User: The target is an IclR helix-turn-helix domain-containing protein from unclassified Candidatus Kentron: MSERNMALEKALGILDLLMDHFTEGLTPMEIAKATGMSPPAVTRAIHTLRDTGHAEQMPENGRWRASHELARKATYILQSLDTARRRTEESLARITRT

The starting design is a 76-residue minibinder: SEERREIVKRKLKIVLFAAQAYKVYREQGLSPEERKRLRAILGRAMDVLVRLYKENDDFDPDELERYVRRFEEALA

The predicted pose of the binder on its target:
């Protein structure tokens, strides 16, 4: 049986939760309630996520969310897929005209 | 199956994350044309994933409604 890193698993769970609530963000208490983690464990995890560039504290209200870097990557990926889709449609249109 | 449903659910959550990111950052560097295009991309992606989610035999309609509502709110 492979060893599971419980601290890493919990931190990744928090990150998933922060992405789910990106617009509004979450307080550490809300994170603790949602994950069942103790407040000190939540604090350690979100600070690690912040320090590694995965979470940020919102300046306007102090709530936590997934980092802007992750959010920008998500939109960039969608734009890249749309570019590929458009090129496929253009190729099909040329084939069907011929 | 539960495996297929979880795969589709993960993709739904990614699209919802992108929609929320769009809402937060749309005024910070996207042209009106880029905003219109990205909204269309997000809408099409969500429509496909909703259909795939419903094709699971045991899908949770309340869960799906929550994802759709949050998506619509992000794009409002």
């Amino acid at each position: 049986m492979s060893e599971r890193n419980m601290a890493l698993e919990k931190a990744l769970g928090i990150l998933d939760l922060l992405m789910d609530h990106f617009t509004e963000g979450l307080t550490p208490m809300e994170i603790a309630k949602a994950t069942g983690m103790s407040p000190p464990a939540v604090t350690r995890a979100i600070h690690t996520l912040r320090d590694t560039g995965h979470a940020e504290q919102m300046p306007e209200n102090g709530r936590w969310r997934a980092s802007h870097e992750l959010a920008r990557k998500a939109t960039y990926i969608l734009q890249s897929l749309d570019t590929a889709r458009r090129r496929t449609e253009e190729s099909l249109a040329r084939i069907t005209r011929t | 199956s539960e495996e297929r449903r979880e795969i589709v659910k993960r993709k739904l959550k990614i699209v919802l994350f992108a929609a929320q990111a769009y809402k937060v950052y749309r005024e910070q560097g996207l042209s009106p044309e880029e905003r219109k295009r990205l909204r269309a991309i997000l809408g099409r992606a969500m429509d496909v994933l909703v259909r795939l989610y419903k094709e699971n035999d045991d899908f949770d309609p309340d869960e799906l409604e929550r994802y759709v509502r949050r998506f619509e709110e992000a794009l409002a």

Where does it sit?

Expert: Its first two helices cover a mostly helical site. The target offers a nonpolar patch, including Met19, Phe22, Ala71, Ala74 and Leu78, flanked by Asp20 and Thr23 on one side and Asp82 and Arg85 on the other. All structures and outcomes here are computed rather than measured, with binding predicted from how a model scores the interface.

User: The first candidate makes the binder mutations I14L and L38K. What happens?

Expert: Binder Ile14 has no steady partner, while Leu38 rests against the target's Thr75 and Gln79. The candidate is predicted to bind more weakly than the start. It cannot be placed reliably, so there are no new contacts to show which mutation is responsible.

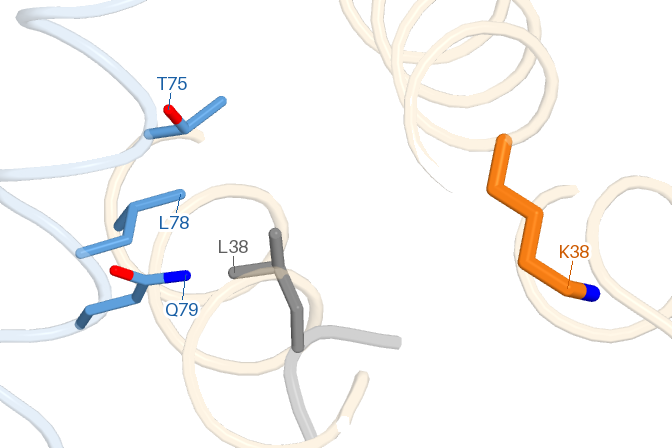
L38K is overlaid on the earlier pose, with the old side chain gray, the new one orange, and target Thr75, Leu78 and Gln79 blue. Dashes in these pictures mark polar contacts in a single prediction; the text goes by what most predictions agree on, which may be fewer bonds.

User: What about A18E with L38A?

Expert: Binder Ala18 touches target Leu78, and binder Leu38 meets target Thr75 and Gln79. The calculation disfavors the pair relative to the start and leaves its position uncertain. A carboxylate beside a leucine may be costly, though its effect is not isolated.

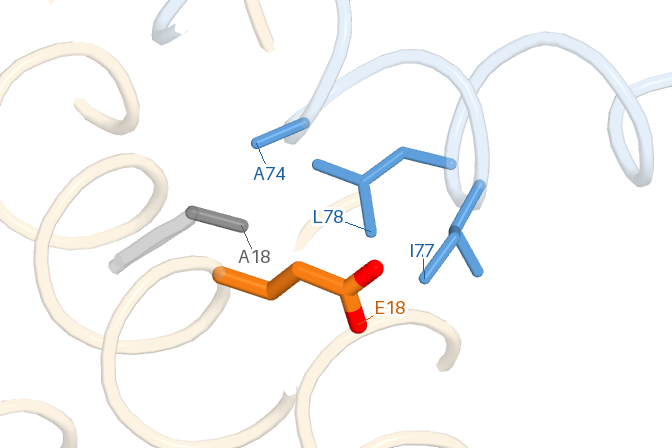
A18E is shown with target Ala74, Ile77 and Leu78.

User: And Q20N, L38R and I41L together?

Expert: Binder Gln20 hydrogen-bonds to the target backbone at Met19, Asp20, Phe22 and Thr23. Binder Leu38 and Ile41 together cover target Thr75, Leu78, Gln79 and Asp82. This candidate is expected to be a weaker binder than the start. No dependable arrangement emerges, but asparagine, one carbon shorter, might fail to reach that backbone.

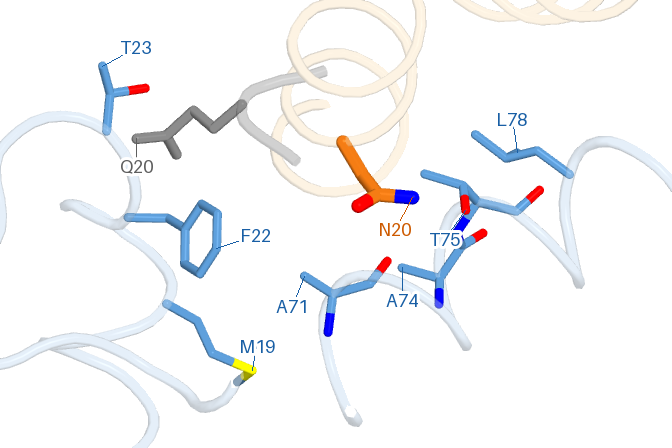
Q20N is overlaid on the earlier pose near target Met19, Phe22 and Thr23.

User: How do F17M and R70Y fare?

Expert: Binder Phe17 nestles among target Met19, Phe22, Ala66, Leu70, Ala71 and Ala74, while binder Arg70 hydrogen-bonds to target Asp20's backbone. By the score, the candidate is inferior to the start. Its placement is unresolved; flexible methionine may fill the pocket less well than a ring, although either mutation could contribute.

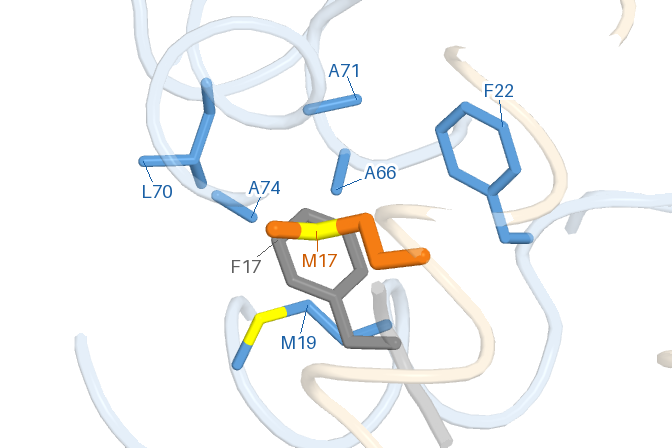
F17M appears among target Met19, Phe22, Ala66, Leu70, Ala71 and Ala74.

User: What do A18W and V24M do?

Expert: Binder Ala18 and Val24 touch target Leu78 and Phe22, respectively. Enlarging both is predicted to diminish binding. Crowding is plausible, especially from tryptophan, but there is no trustworthy structure to confirm it.

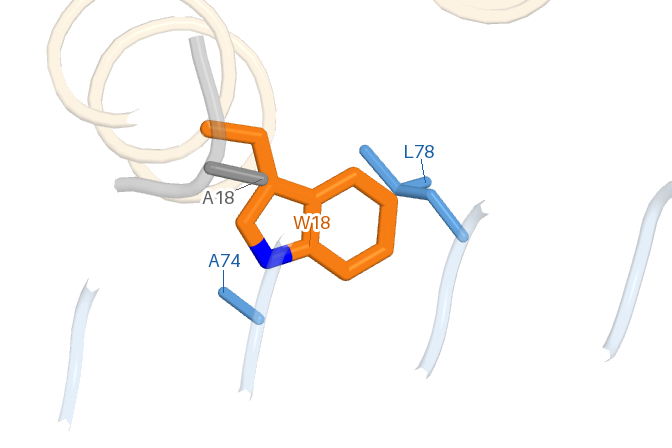
A18W is drawn beside target Ala74 and Leu78.

User: How about L42A with R44L?

Expert: Binder Leu42 leans on target Leu78, and binder Arg44 forms a salt bridge with target Asp82, close to the target's like-charged Arg85. The pair is disfavored by the calculation, so the start remains the running best. The new geometry is uncertain, but leucine cannot keep a salt bridge and alanine offers less nonpolar surface. Either loss could matter.

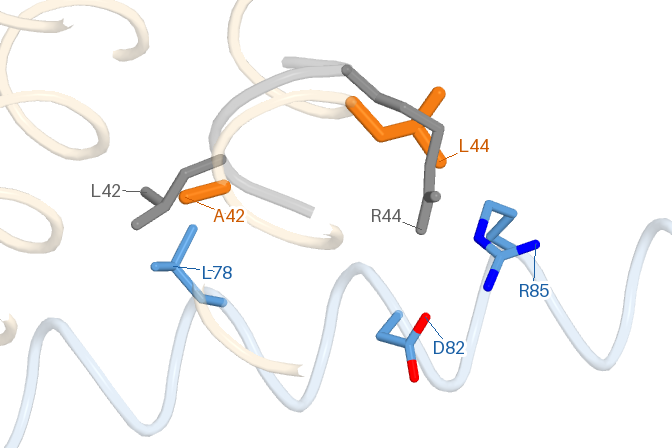
R44L and L42A are shown with target Leu78, Asp82 and Arg85.

User: What happens with V48I and A74F?

Expert: Neither Val48 nor Ala74 of the binder has a steady target contact. This candidate is predicted to bind more tightly and becomes the running best. Binder Phe74 now reaches target Thr23 from the third helix, while binder Ile48 has no regular partner and binder Leu42 loses its packing against target Leu78. The ring may extend the interface, though the credit belongs to the pair.

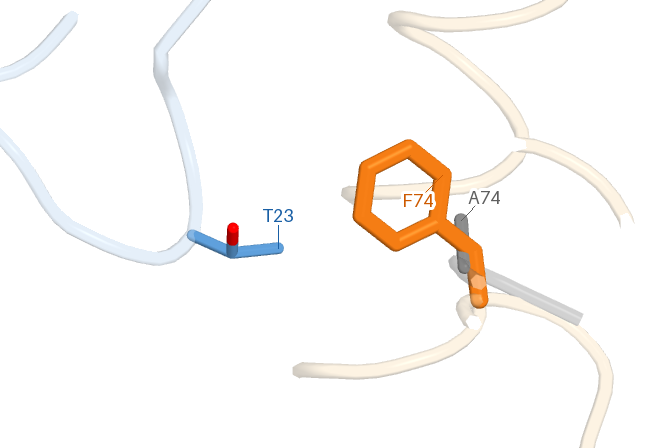
A74F is shown beside target Thr23.

User: From there, what about Y25M, R37K and R44L?

Expert: In the running best, binder Tyr25 lies against target Phe22, His68, Ala71 and Arg72. Binder Arg37 hydrogen-bonds to target Thr83 and the backbone of Gln79, and both mutated arginines form salt bridges with target Asp82. The candidate is expected to be a far weaker binder and is dropped. It has no reliable placement. A second setback involving R44L suggests that this charge is useful, although losing the tyrosine ring could also hurt.

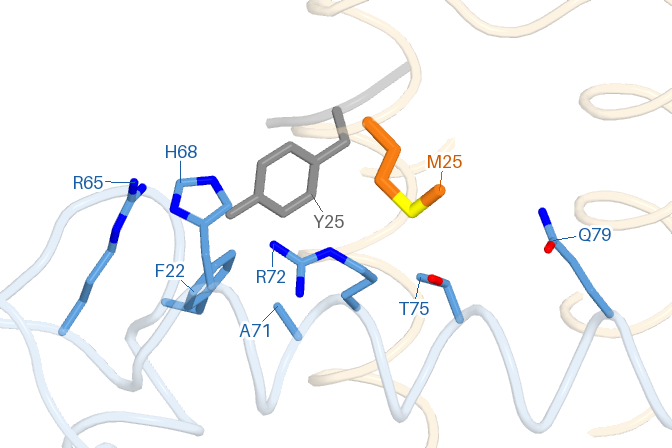
Y25M appears with nearby target residues, including Phe22, His68, Ala71 and Arg72.

User: And F17L with A18E?

Expert: Binder Phe17 occupies the pocket around target Met19 and Phe22, while binder Ala18 just grazes target Ala74, Thr75 and Leu78. The calculation strongly disfavors this candidate and cannot settle where it sits. A smaller pocket residue and a charge beside nonpolar surface are both plausible causes.

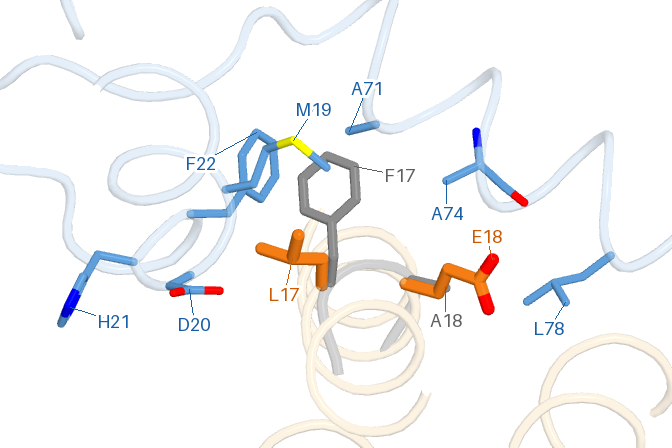
F17L and A18E are overlaid on the earlier pose near target Met19, Phe22, Ala74 and Leu78.

User: What does L38K do alongside E65A?

Expert: Binder Leu38 now touches target Thr75, and binder Glu65 has no steady partner. The pair is superior by the score, and both mutations carry forward. Binder Lys38 only brushes target Thr75 and Gln79, and binder Tyr25 loses contact with target His68 and Arg72, so the contacts do not explain the gain. L38K also appears in the first candidate, showing that a disfavored combination can contain an acceptable mutation.

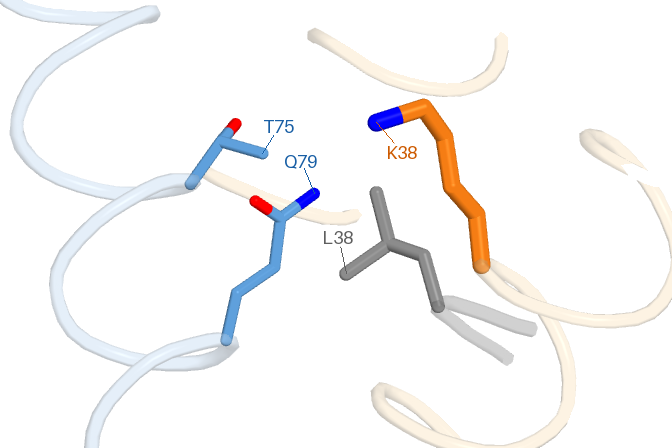
L38K is drawn with target Thr75 and Gln79.

User: How do K11L and I41L compare with that?

Expert: Binder Lys11 makes no lasting target contact, while Ile41 sits against the target's Leu78, Gln79 and Asp82. Together the mutations are predicted to boost binding, giving a new running best. Binder Leu41 keeps the same partners, and Leu11 has none. Binder Ala21 and Tyr25 gain contact with target Phe22 and His68, respectively, while binder Lys13 loses its salt bridges to target Asp16 and Asp20. The helices may settle differently, trading charge pairs for packing.

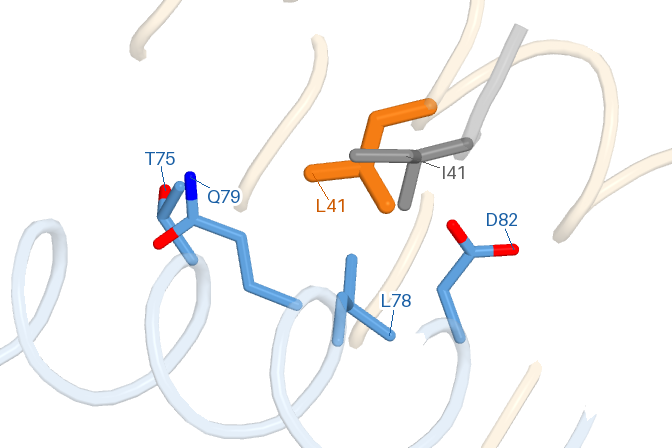
I41L is shown with target Thr75, Leu78, Gln79 and Asp82.

User: What about F17Y, A21S and L42M?

Expert: Binder Phe17 fills its nonpolar pocket, binder Ala21 touches target Phe22, and binder Leu42 skims target Leu78. This candidate is predicted to bind much more weakly and is set aside. Its contacts are uncertain, but two mutations add hydroxyl groups in nonpolar surroundings, where they may shed water without finding hydrogen-bond partners.

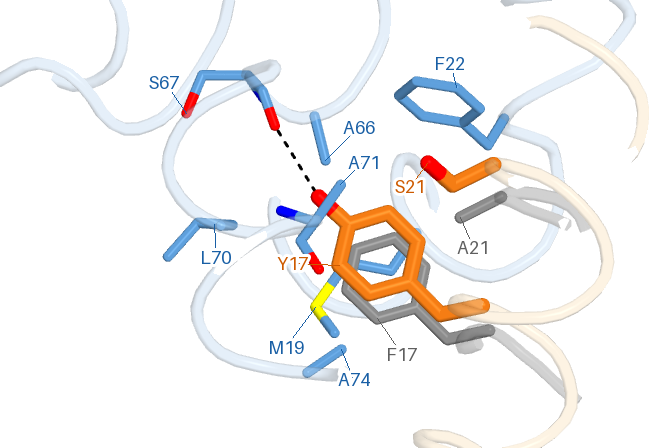
F17Y and A21S appear with target residues including Met19, Phe22, Ala66 and Leu70.

User: And F17K, R37Q and L42M?

Expert: Binder Phe17 has the same pocket, whereas Arg37 and Leu42 make only glancing contact with the target's Gln79 and Leu78, respectively. The result is far inferior by the score, with no convincing placement. Burying lysine's charge in that pocket is the likeliest problem, though it is not tested alone.

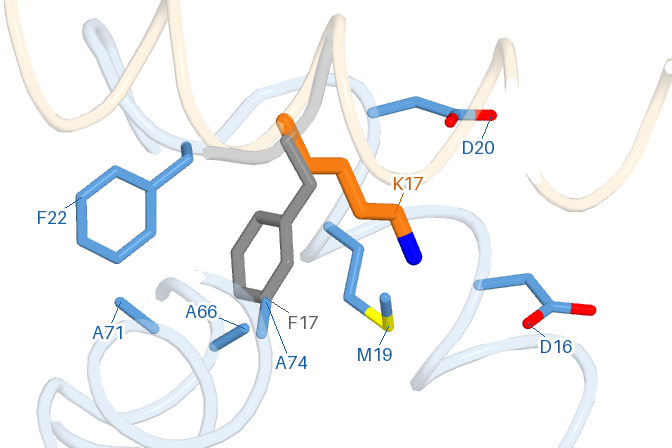
F17K is overlaid on the earlier pose near target Met19, Phe22, Ala66 and Ala71.

User: What if F17Y comes with R44K?

Expert: Binder Phe17 contacts the pocket lined by target Met19 and Leu70, and binder Arg44 pairs with target Asp82. These conservative mutations are predicted to diminish binding sharply. No reliable complex results. Lysine retains the positive charge, so suspicion falls again on tyrosine's hydroxyl, although arginine's reach and shape may also count.

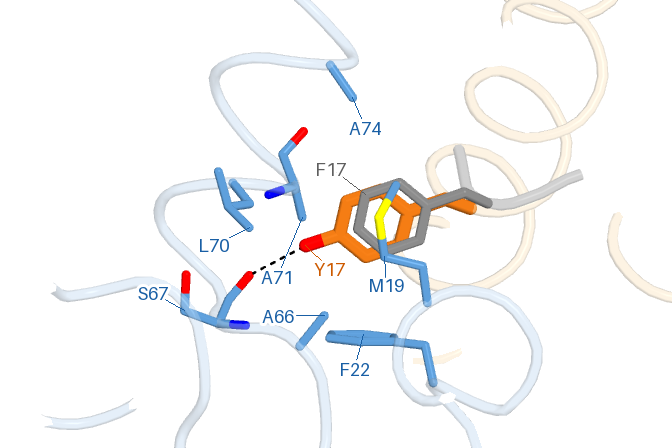
F17Y is drawn among target residues including Met19, Phe22, Ser67 and Leu70.

User: How does I14L fare with L49I?

Expert: In the running best, binder Ile14 touches target Leu78, and binder Leu49 has no steady partner. The calculation favors this candidate, so both mutations stay. Binder Leu14 spreads across target Ala74, Ile77 and Leu78, while binder Ile49 makes no regular contact here. Leucine branches farther from the backbone than isoleucine, which may suit this nonpolar surface, though the accompanying swap could help too.

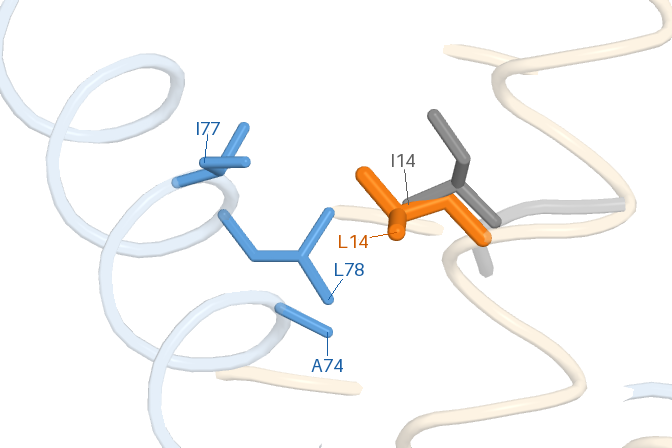
I14L is shown with target Ala74, Ile77 and Leu78.

User: What do E6R, R51E and N56Q do?

Expert: The binder's Glu6, Arg51 and loop residue Asn56 all lack steady target contacts. The candidate is expected to be a stronger binder and takes over as the running best. Binder Glu51 forms a salt bridge with target Arg85, while the other two remain unpartnered. Placing a negative charge near that arginine plausibly helps, but the mutations are only tested together.

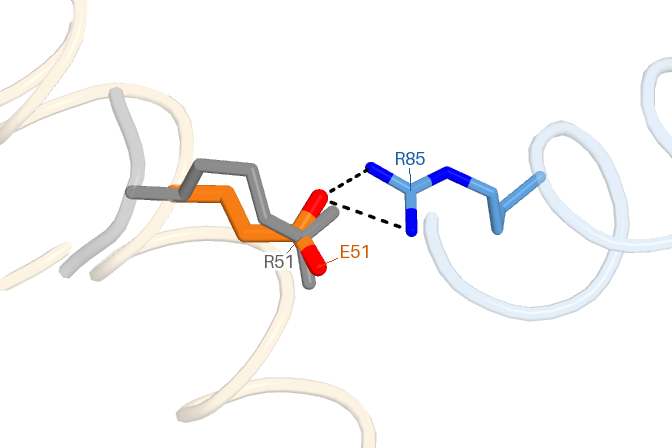
R51E appears beside target Arg85.

User: And A21Y with R70K?

Expert: Binder Ala21 rests on target Phe22, and binder Arg70 only just reaches target Asp20. This candidate is predicted to bind far more weakly, leaving the running best unchanged. Binder Tyr21 touches target Phe22, His68 and Ala71, while binder Lys70 has no steady partner. Binder Tyr25 gives up target His68 and hydrogen-bonds to target Arg65. The added ring may displace its neighbor, so a residue with more contacts need not improve the fit.

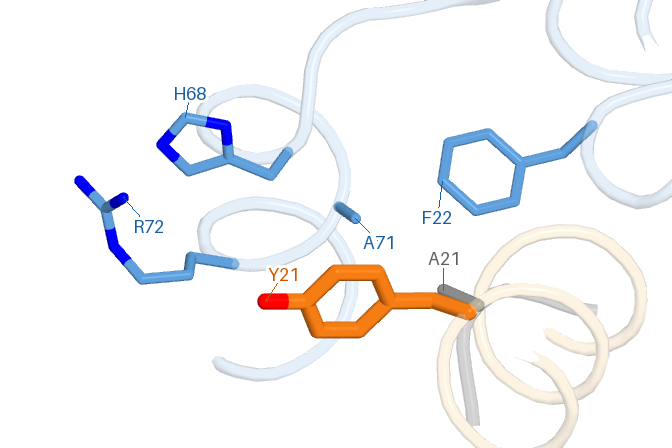
A21Y is drawn with target Phe22, His68, Ala71 and Arg72.

User: Which design is best overall, and what does this target want?

Expert: The best carries E6R, K11L, I14L, L38K, I41L, V48I, L49I, R51E, N56Q, E65A and A74F. It has a confidently modelled interface and is predicted to bind far more tightly than the start: SEERRRIVKRLLKLVLFAAQAYKVYREQGLSPEERKRKRALLGRAMDIIVELYKEQDDFDPDELARYVRRFEEFLA

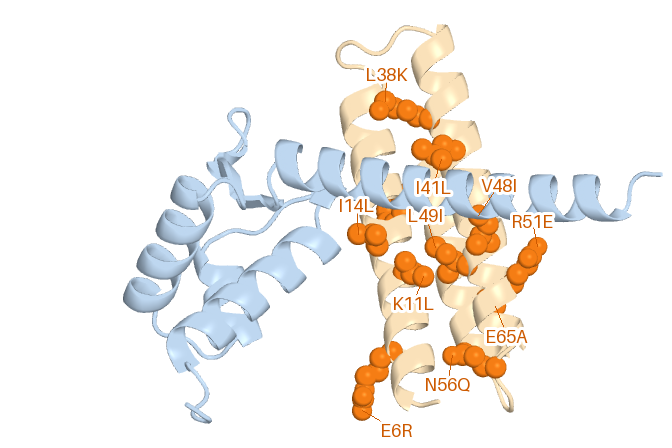
The final complex shows the target in pale blue and the binder in pale orange, with side chains that differ from the start as orange spheres.

The predictions favor a mostly nonpolar face on the binder's first helix, centered on Phe17 in the pocket around target Met19, Phe22 and Leu70. Binder Leu14 and Val15 cover target Leu78, the binder's small Ala21 and Val24 meet target Phe22, and binder Tyr25 lies against target His68. Binder Gln20 supplies a long amide that hydrogen-bonds to the target backbone.

On the second helix, they favor aliphatic side chains at binder positions 41, 45, 48 and 49, which in the final model line the target from Leu78 to Arg85. Complementary charges accompany them: binder Arg44 for target Asp82, and binder Glu51 for target Arg85. On the third helix, binder Phe74 adds a ring against target Thr23.

Since every candidate combines mutations, the lessons for single positions are inferences. With that caution, the predictions favor avoiding any replacement of binder Phe17 or Arg44, a shorter side chain at binder position 20, charge or bulk at position 18, and polar or large side chains at position 21.